Mutating an antibody Fv against a DUF2922 protein

The target is a DUF2922 domain-containing protein from Aerococcaceae. Its site is largely nonpolar, formed by an alanine-rich helical face and neighboring strands and loops.

Target sequence: MQETLNLELLFKTEEGKTKKVTIKEPKEDVSSEVAQAALAAIVGADIFFNEDGLDPYAQATGARYVRRAVQDIYQVQA

Starting antibody: VH: QVQLVQSGAEVKKPGASVKVSCKASGYTFLFYLLHWVRQAPGQGLEWMGYIIPILGAAKYNEKFRGKATMTSDTSASTAYMELSSLRSDDTAVYYCARFSPPPWTLAYWGQGTTVTVSS VL: DIVMTQSPSTLSASVGDRVTITCKASQDIGNDLAWYQQKPGKAPKLLISDASSLESGVPSRFSGSGSGTEFTLTISSLQPDDFATYFCQQYYRGASTFGQGTKLEIK

Backbone model:
Amino acid sequence: MQETLNLELLFKTEEGKTKKVTIKEPKEDVSSEVAQAALAAIVGADIFFNEDGLDPYAQATGARYVRRAVQDIYQVQA
Amino acid sequence: QVQLVQSGAEVKKPGASVKVSCKASGYTFLFYLLHWVRQAPGQGLEWMGYIIPILGAAKYNEKFRGKATMTSDTSASTAYMELSSLRSDDTAVYYCARFSPPPWTLAYWGQGTTVTVSS
Amino acid sequence: DIVMTQSPSTLSASVGDRVTITCKASQDIGNDLAWYQQKPGKAPKLLISDASSLESGVPSRFSGSGSGTEFTLTISSLQPDDFATYFCQQYYRGASTFGQGTKLEIK
Repeated sequence: MQETLNLELLFKTEEGKTKKVTIKEPKEDVSSEVAQAALAAIVGADIFFNEDGLDPYAQATGARYVRRAVQDIYQVQA
Repeated sequence: QVQLVQSGAEVKKPGASVKVSCKASGYTFLFYLLHWVRQAPGQGLEWMGYIIPILGAAKYNEKFRGKATMTSDTSASTAYMELSSLRSDDTAVYYCARFSPPPWTLAYWGQGTTVTVSS
Repeated sequence: DIVMTQSPSTLSASVGDRVTITCKASQDIGNDLAWYQQKPGKAPKLLISDASSLESGVPSRFSGSGSGTEFTLTISSLQPDDFATYFCQQYYRGASTFGQGTKLEIK
């Protein structure tokens, strides 16, 4: 069984869609305070615009660890 | 413990460029802005801007747009600032500093890098 | 840009004096103001955040007050270690501007 761990920073875009920033192989000890700091920095920078001139990081909505596990039932041999 | 260690003093001629480094330790580099602040001899502090390591993007004080380029190397926990087309009035001590949100204050400072521009 | 104006530029005082340094903002910045102390050849040291919140390890003789456009740093009983240059910093909406500094000298 293969496992991966990601850290996701979550945002609402200016048009109300979900945007996330994914950090692969994160440290597992990121505190709520550190996560809030990172979210606030991205929202507060106010320098990002998509192709339509809208801010993709208008509002922070959270941060989370995401674990995924894959168990292969069958693999084709070369 | 949070530490910011900057590269050593530089002496440059007008028209040259310089790249100052700021190596961070004691915290997760990716998640914190690093600010650059300069202080000319006998003068006050001037905020130059900051790098956002997680996005690889920077916000600049307009005074330094085109003069300064701020970058980072997350694998080395290091921020860089390159100053181009140096003039004698770029002579200053250049500091990196980490903010502590909230509030957006500069609680941790590097030791400073003296850049001297003289002909 | 938000301009921060400090007064006085230089202040002469004796040990034991009460001193007050003022910083004015060119627009309303709420409480988004910090005070720093800097000694020659050293990086600035953060003293006060959010106009009035004293940083850990900073002596209680330091205090900050104000909101909006006018802010003060007060040292209630000046000690020898307090002779330094003091800067205010605004950080309204993430951008920063420093005041020009106030040099506190021994009389």

All structures and outcomes here come from computed predictions of the interface, not from measurements. Numbering is sequential along each chain. Antibody residues are marked VH or VL, and unmarked residues belong to the target.

At the start, CDR-H1 lies against Ile23, Val30 and the helix, CDR-H2 reaches Val21, Ile42 and Phe48, and CDR-H3 meets the helix around Ala37 and Ala41. Each trial is made from, and compared with, the parent sequence, meaning the best design so far.

Trial 1 combines VH F31Y/Y50V with VL R93T and ranks lower. In the parent sequence, VH Phe31 sits among Leu7, Val30, Val34 and Ala38, VH Tyr50 rests on Ala45, and VL Arg93 grazes Gly44. The variant cannot be placed reliably. A hydroxyl in nonpolar surroundings or a lost ring could be costly, but neither is isolated here.

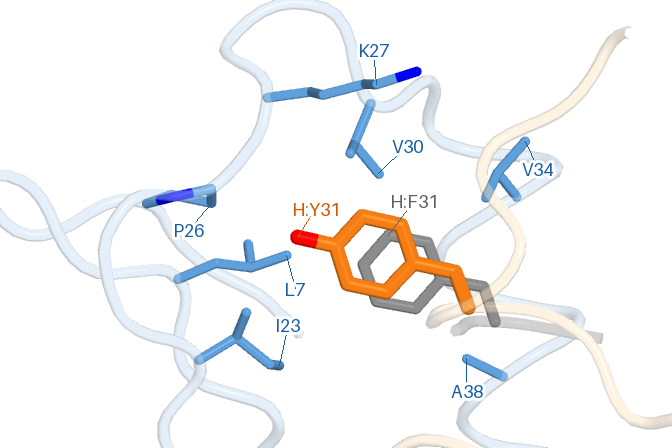
VH F31Y is overlaid on the parent pose near Leu7, Val30 and Val34, with the old side chain gray, the new one orange and target residues blue. Dashes in these pictures mark polar contacts in a single prediction; the text counts only contacts that most of the models share.

Trial 2 makes VH Y50N alone, and the modelled interaction gets weaker. The pose is again uncertain. Asparagine, like valine before it, is probably too small to replace the ring over Ala45.

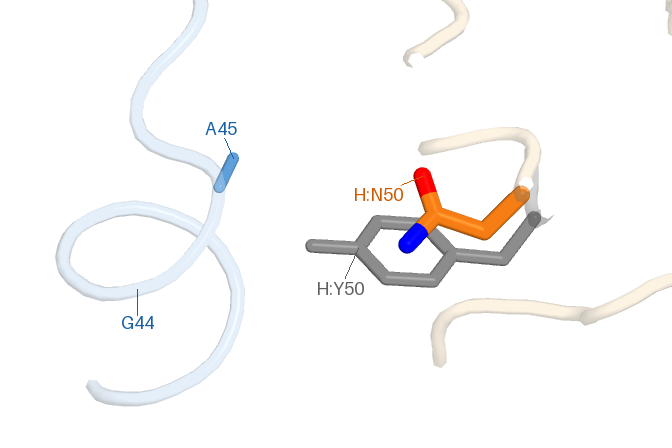
VH Y50N is shown beside Gly44 and Ala45.

Trial 3, VH T28Y in CDR-H1, ranks far higher. Threonine only brushes Lys27, whereas tyrosine hydrogen-bonds to its backbone and lies against both Lys27 and Val30. The longer aromatic side chain appears to secure this target loop. The mutation joins the parent sequence.

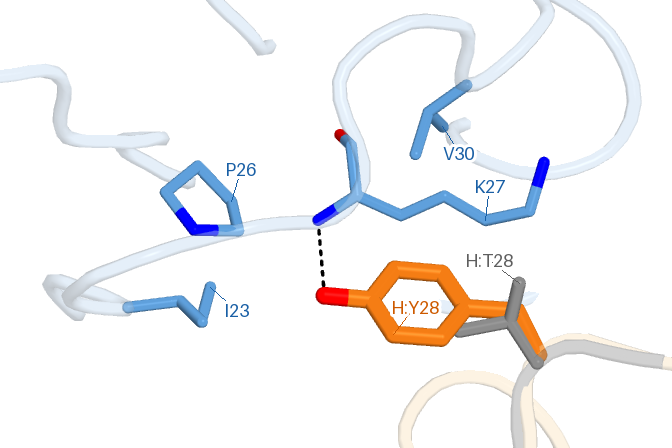
VH T28Y is shown with Pro26, Lys27 and Val30.

With VH I52Y/I54W/L55I in trial 4, the modelled interface deteriorates sharply. In the parent's CDR-H2, VH Ile52 meets Phe48, VH Ile54 meets Leu9, Ile23 and Ile42, and VH Leu55 nestles among Val21, Ile42, Phe48 and Tyr57. No dependable pose emerges afterward. Added rings and altered branching may together crowd a close fit.

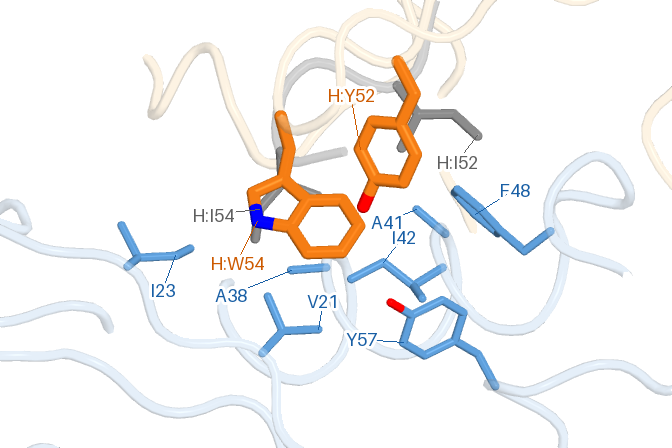
VH I52Y/I54W is shown near Val21, Ile23, Ile42 and Phe48.

Trial 5 introduces VH F31L, and the modelled interface improves. Leucine keeps Val30, Val34 and Ala38 while giving up phenylalanine's contacts with Leu7, Leu9, Ile23 and Ala35. Contacts alone do not explain the gain, though a smaller hydrophobe may settle more easily against the helix. The mutation is carried forward.

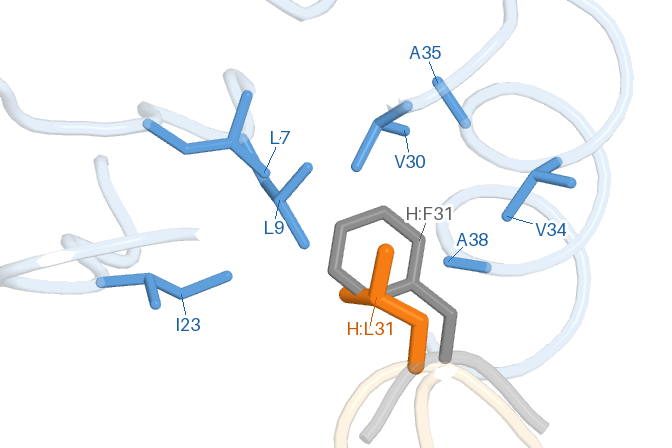
VH F31L is shown among Leu7, Val30, Val34 and Ala38.

Trial 6, VH I52R/L55A/K59I, is much less likely to bind, by the model. It puts a charge where VH Ile52 meets Phe48, trims the well-surrounded VH Leu55, and removes VH Lys59, which touches Ala45 and Ile47 and hydrogen-bonds to the Ala45 backbone. Any of these could matter, and the new pose is too uncertain to interpret.

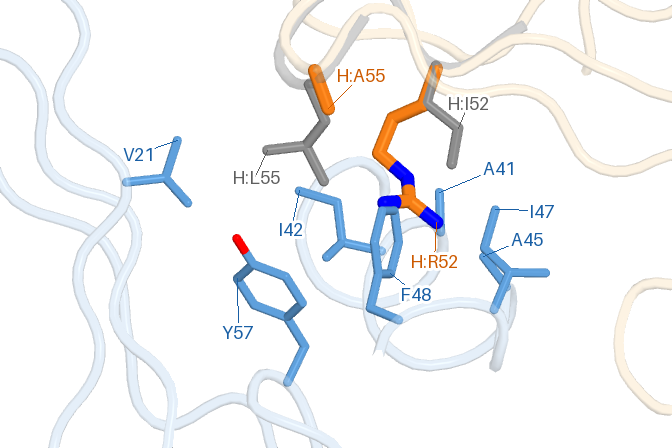
VH I52R/L55A is overlaid on the parent pose near Ile42, Phe48 and Tyr57.

In trial 7, VH P101L leaves the ranking about level. Proline in CDR-H3 contacts Glu33, and leucine adds Val34 and Ala37. The extra contact brings no evident benefit, so the parent sequence stands.

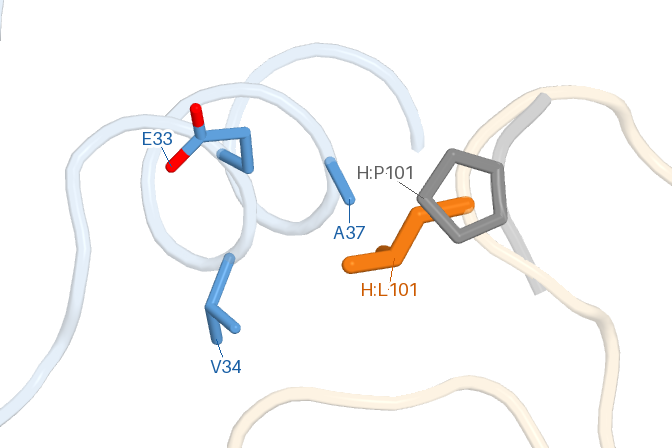
VH P101L is shown with Glu33, Val34 and Ala37.

Trial 8, VH L33N, ranks about the same and is not kept. Leucine rests on Ala41, while the polar asparagine scarcely reaches it, suggesting that this contact contributes little.

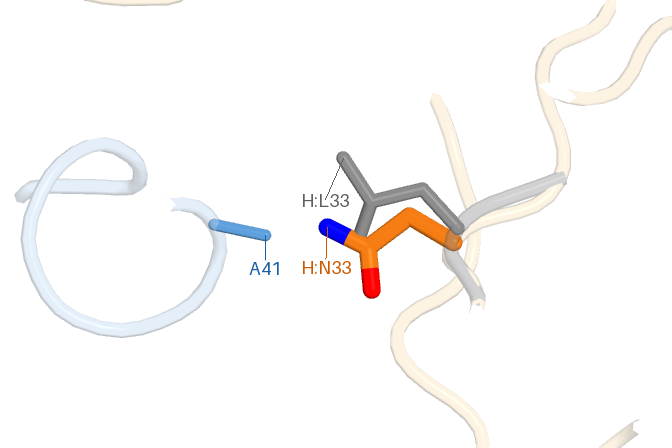
VH L33N is shown beside Ala41.

Trial 9 makes VH Y28D, and the modelled interaction weakens. Aspartate still touches Lys27 but loses the backbone hydrogen bond and Val30, although VH Leu31 gains Leu7 and Ile23. A negative charge near lysine seems a poor substitute for tyrosine's reach and ring surface.

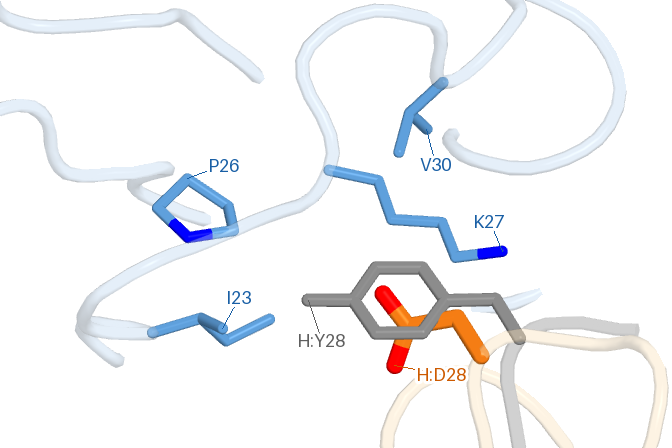
VH Y28D is shown with Lys27 and Val30.

Trial 10, VH L30W, ranks far lower. Leucine lies against Ile23, but tryptophan finds no consistent partner. VH Tyr28 loses its hydrogen bond, VH Tyr50 loses Ala45 and VH Lys59 loses Ile47. New contacts from VH Tyr28 to Pro26 and VH Pro103 to Ala37 do not compensate. Such scattered changes suggest that the bulky ring shifts the whole interface.

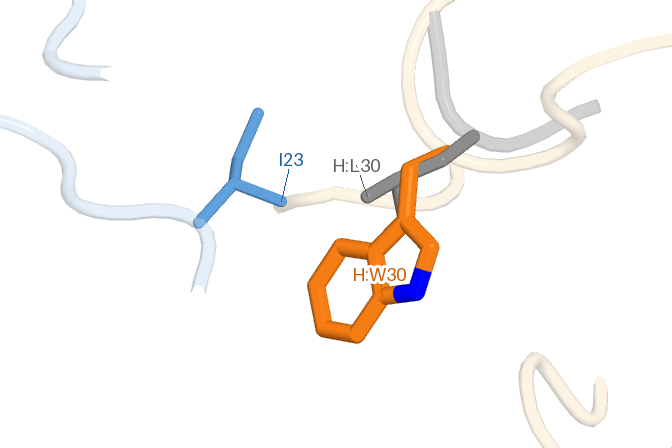
VH L30W is shown beside Ile23.

With VH P101E in trial 11, the modelled interaction is essentially unchanged. Glutamate gives up proline's contact with Glu33 and only skims Val34. This position appears to tolerate quite different chemistry, and the parent sequence stays as it is.

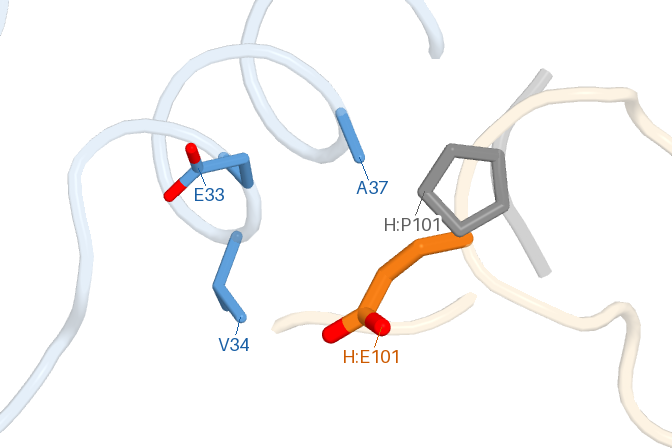
VH P101E is shown with Glu33, Val34 and Ala37.

Trial 12 makes VH I54L, and the modelled interaction gets stronger. Leucine retains Val21 and Ile23 but no longer reaches Leu9, so added contact is not the explanation. Moving the branch point away from the backbone may suit the strand surface better. VH Leu54 enters the parent sequence.

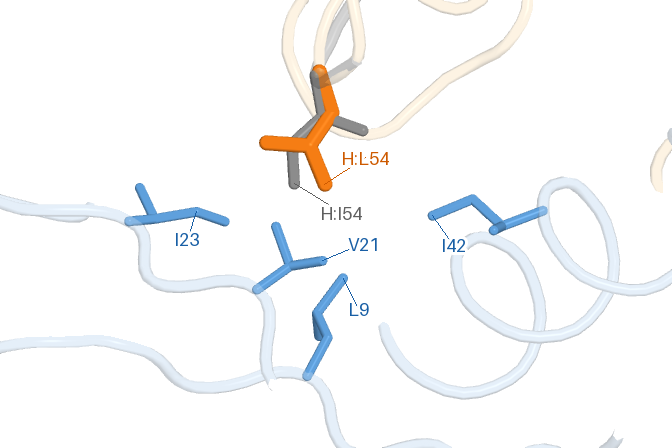
VH I54L is shown near Leu9, Val21 and Ile23.

Trial 13, VH P101L/W104F/L106M, ranks about level and is not carried forward. VH Leu101 touches Glu33 and Ala37, as proline does in this parent, and VH Phe104 preserves tryptophan's contacts with Ala41 and Gly44. Neither side chain at VH 106 engages the target consistently. These nonpolar exchanges seem to offer the helix an equivalent surface.

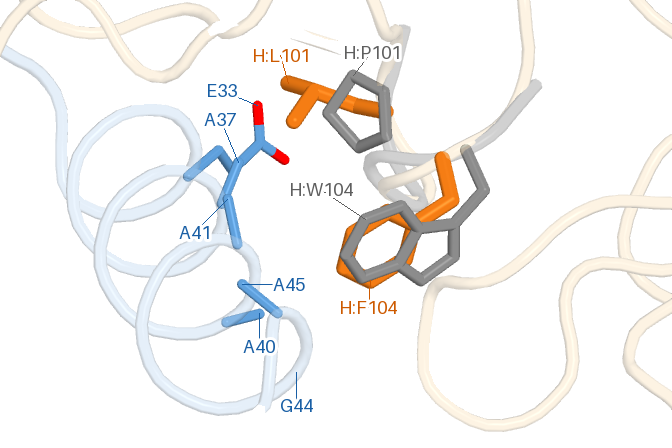
VH P101L/W104F is shown along Glu33, Ala37, Ala41 and Gly44.

In trial 14, VH Y50R makes the modelled interaction much weaker. Arginine trades the ring's contact with Ala45 for a hydrogen bond to the Gly44 backbone. VH Trp104 gains Ala40, but VH Lys59 loses both its contact and its hydrogen bond with Ala45. A flexible, charged side chain probably covers this nonpolar patch poorly and may also displace the lysine.

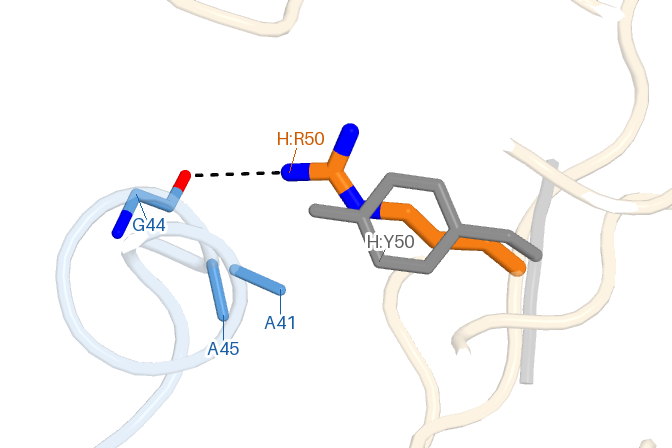
VH Y50R is shown with Ala41, Gly44 and Ala45.

Trial 15, VH Y32F/P101L/W104F, ranks higher and becomes the parent sequence. VH Phe32 keeps tyrosine's contact with Val34, VH Leu101 keeps Glu33 but not Ala37, and VH Phe104 only grazes Ala40 and Ala41, where tryptophan covers Ala41 and Gly44. Comparison with trial 13 hints that removing a hydroxyl near Val34 helps, but that variant also carries VH L106M, so the cause is not isolated.

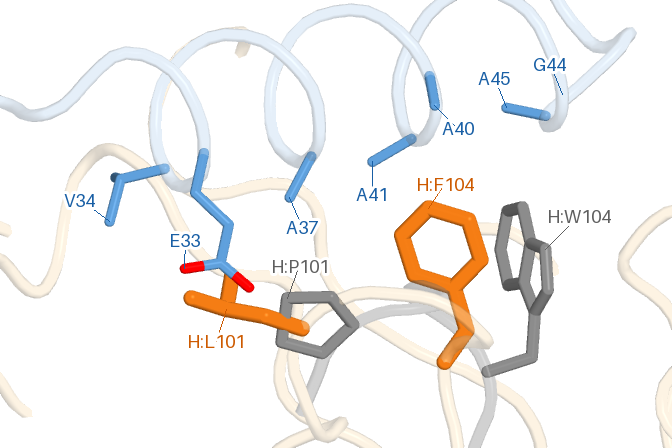
VH P101L/W104F is shown along Glu33, Ala37, Ala40 and Ala41.

Trial 16 introduces VH A58T, and the modelled interface deteriorates. Both side chains only brush Ile47. Elsewhere, VH Phe99 gains Ala41, but VH Leu31 loses Val34 and VH Lys59 loses Ala45, including the hydrogen bond. The branched threonine may act indirectly by nudging CDR-H2.

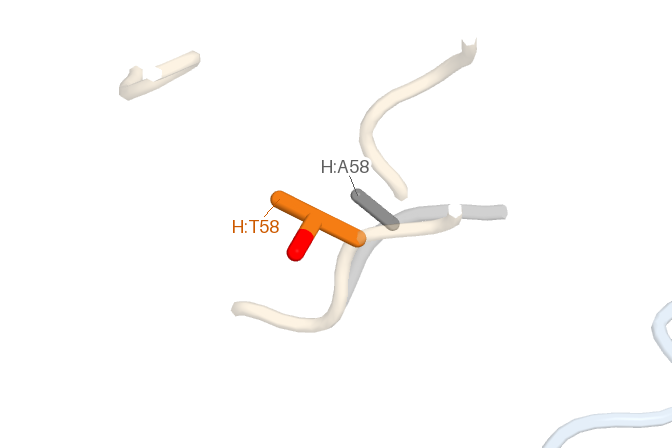
VH A58T is shown with no target residue close enough to draw.

Trial 17, VH F32Y/L33N/I52F, is far less likely to bind, by the model. VH positions 32 and 33 keep Val34 and Ala41, respectively, but VH 52 switches from Phe48 to Ile42, and VH Lys59 again lets go of Ala45. Since VH L33N is neutral in an earlier parent, the ring at VH 52 and the restored hydroxyl are the likelier causes, though their effects cannot be separated.

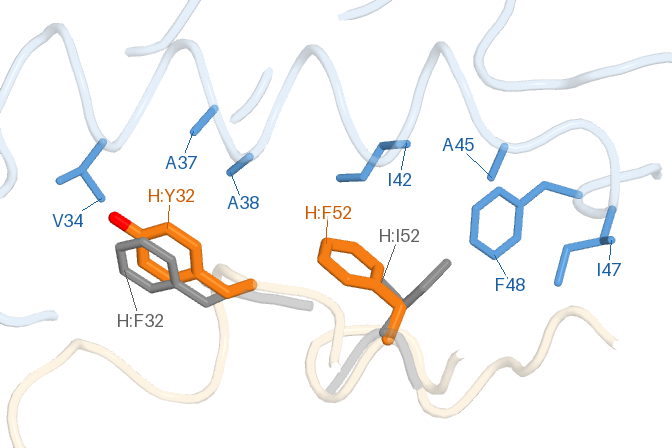
VH F32Y/I52F is shown near Val34, Ile42 and Phe48.

Trial 18, VH Y28K, ranks far lower. It removes the tyrosine that engages Lys27 and Val30, and the variant has no trustworthy placement. Losing the ring probably hurts, as with aspartate, and repulsion from Lys27 may add to the cost.

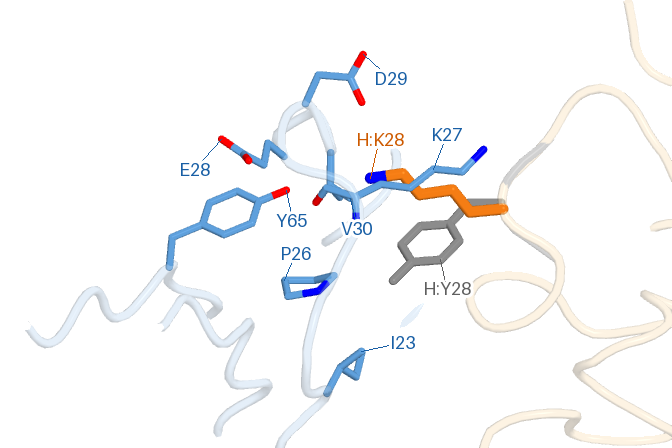
VH Y28K is overlaid on the parent pose near Lys27, Glu28, Asp29 and Val30.

The best design comes from trial 15. It carries VH T28Y/F31L/Y32F/I54L/P101L/W104F with VL unchanged, ranks far higher than the start, and has a confidently predicted interface.

Final antibody: VH: QVQLVQSGAEVKKPGASVKVSCKASGYYFLLFLLHWVRQAPGQGLEWMGYIIPLLGAAKYNEKFRGKATMTSDTSASTAYMELSSLRSDDTAVYYCARFSLPPFTLAYWGQGTTVTVSS VL: DIVMTQSPSTLSASVGDRVTITCKASQDIGNDLAWYQQKPGKAPKLLISDASSLESGVPSRFSGSGSGTEFTLTISSLQPDDFATYFCQQYYRGASTFGQGTKLEIK

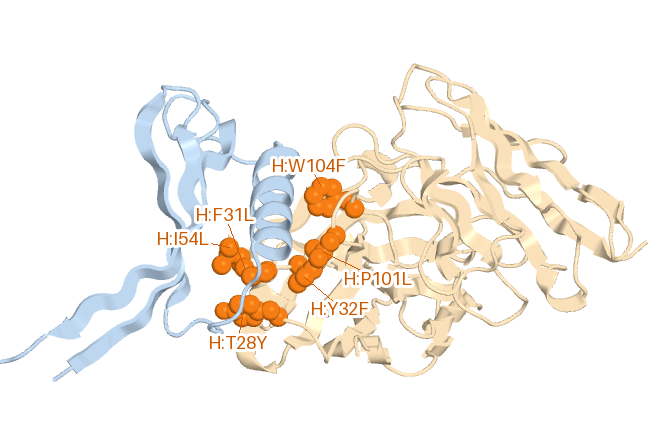
The final complex is shown with the target pale blue, the antibody pale orange and the side chains that differ from the start as orange spheres.

The predictions favor a mostly hydrophobic interface carried by CDR-H1 and CDR-H2, with hydrogen bonds to the target backbone. The clearest preference is tyrosine at VH 28, against Lys27 and Val30. Leucine suits VH 30 at Ile23, VH 31 at the helix, and VH 54 at Val21 and Ile23. VH Ile52 and VH Leu55 cover Phe48, VH Lys59 bonds to Ala45, and VH Phe32 meets Val34, although these positions are tested only in combinations. Tyrosine remains preferred at VH 50, even though it is not among the final design's main contacts. VH 33, 101 and 104 appear more permissive.

The predictions disfavor charge at VH 28, asparagine or arginine at VH 50, tryptophan at VH 30 and threonine at VH 58. Combined mutations also caution against large rings at VH 52 and 54. For this target, the model appears to reward a close fit that preserves the hydrogen bonds to Lys27 and Ala45 more than it rewards extra bulk.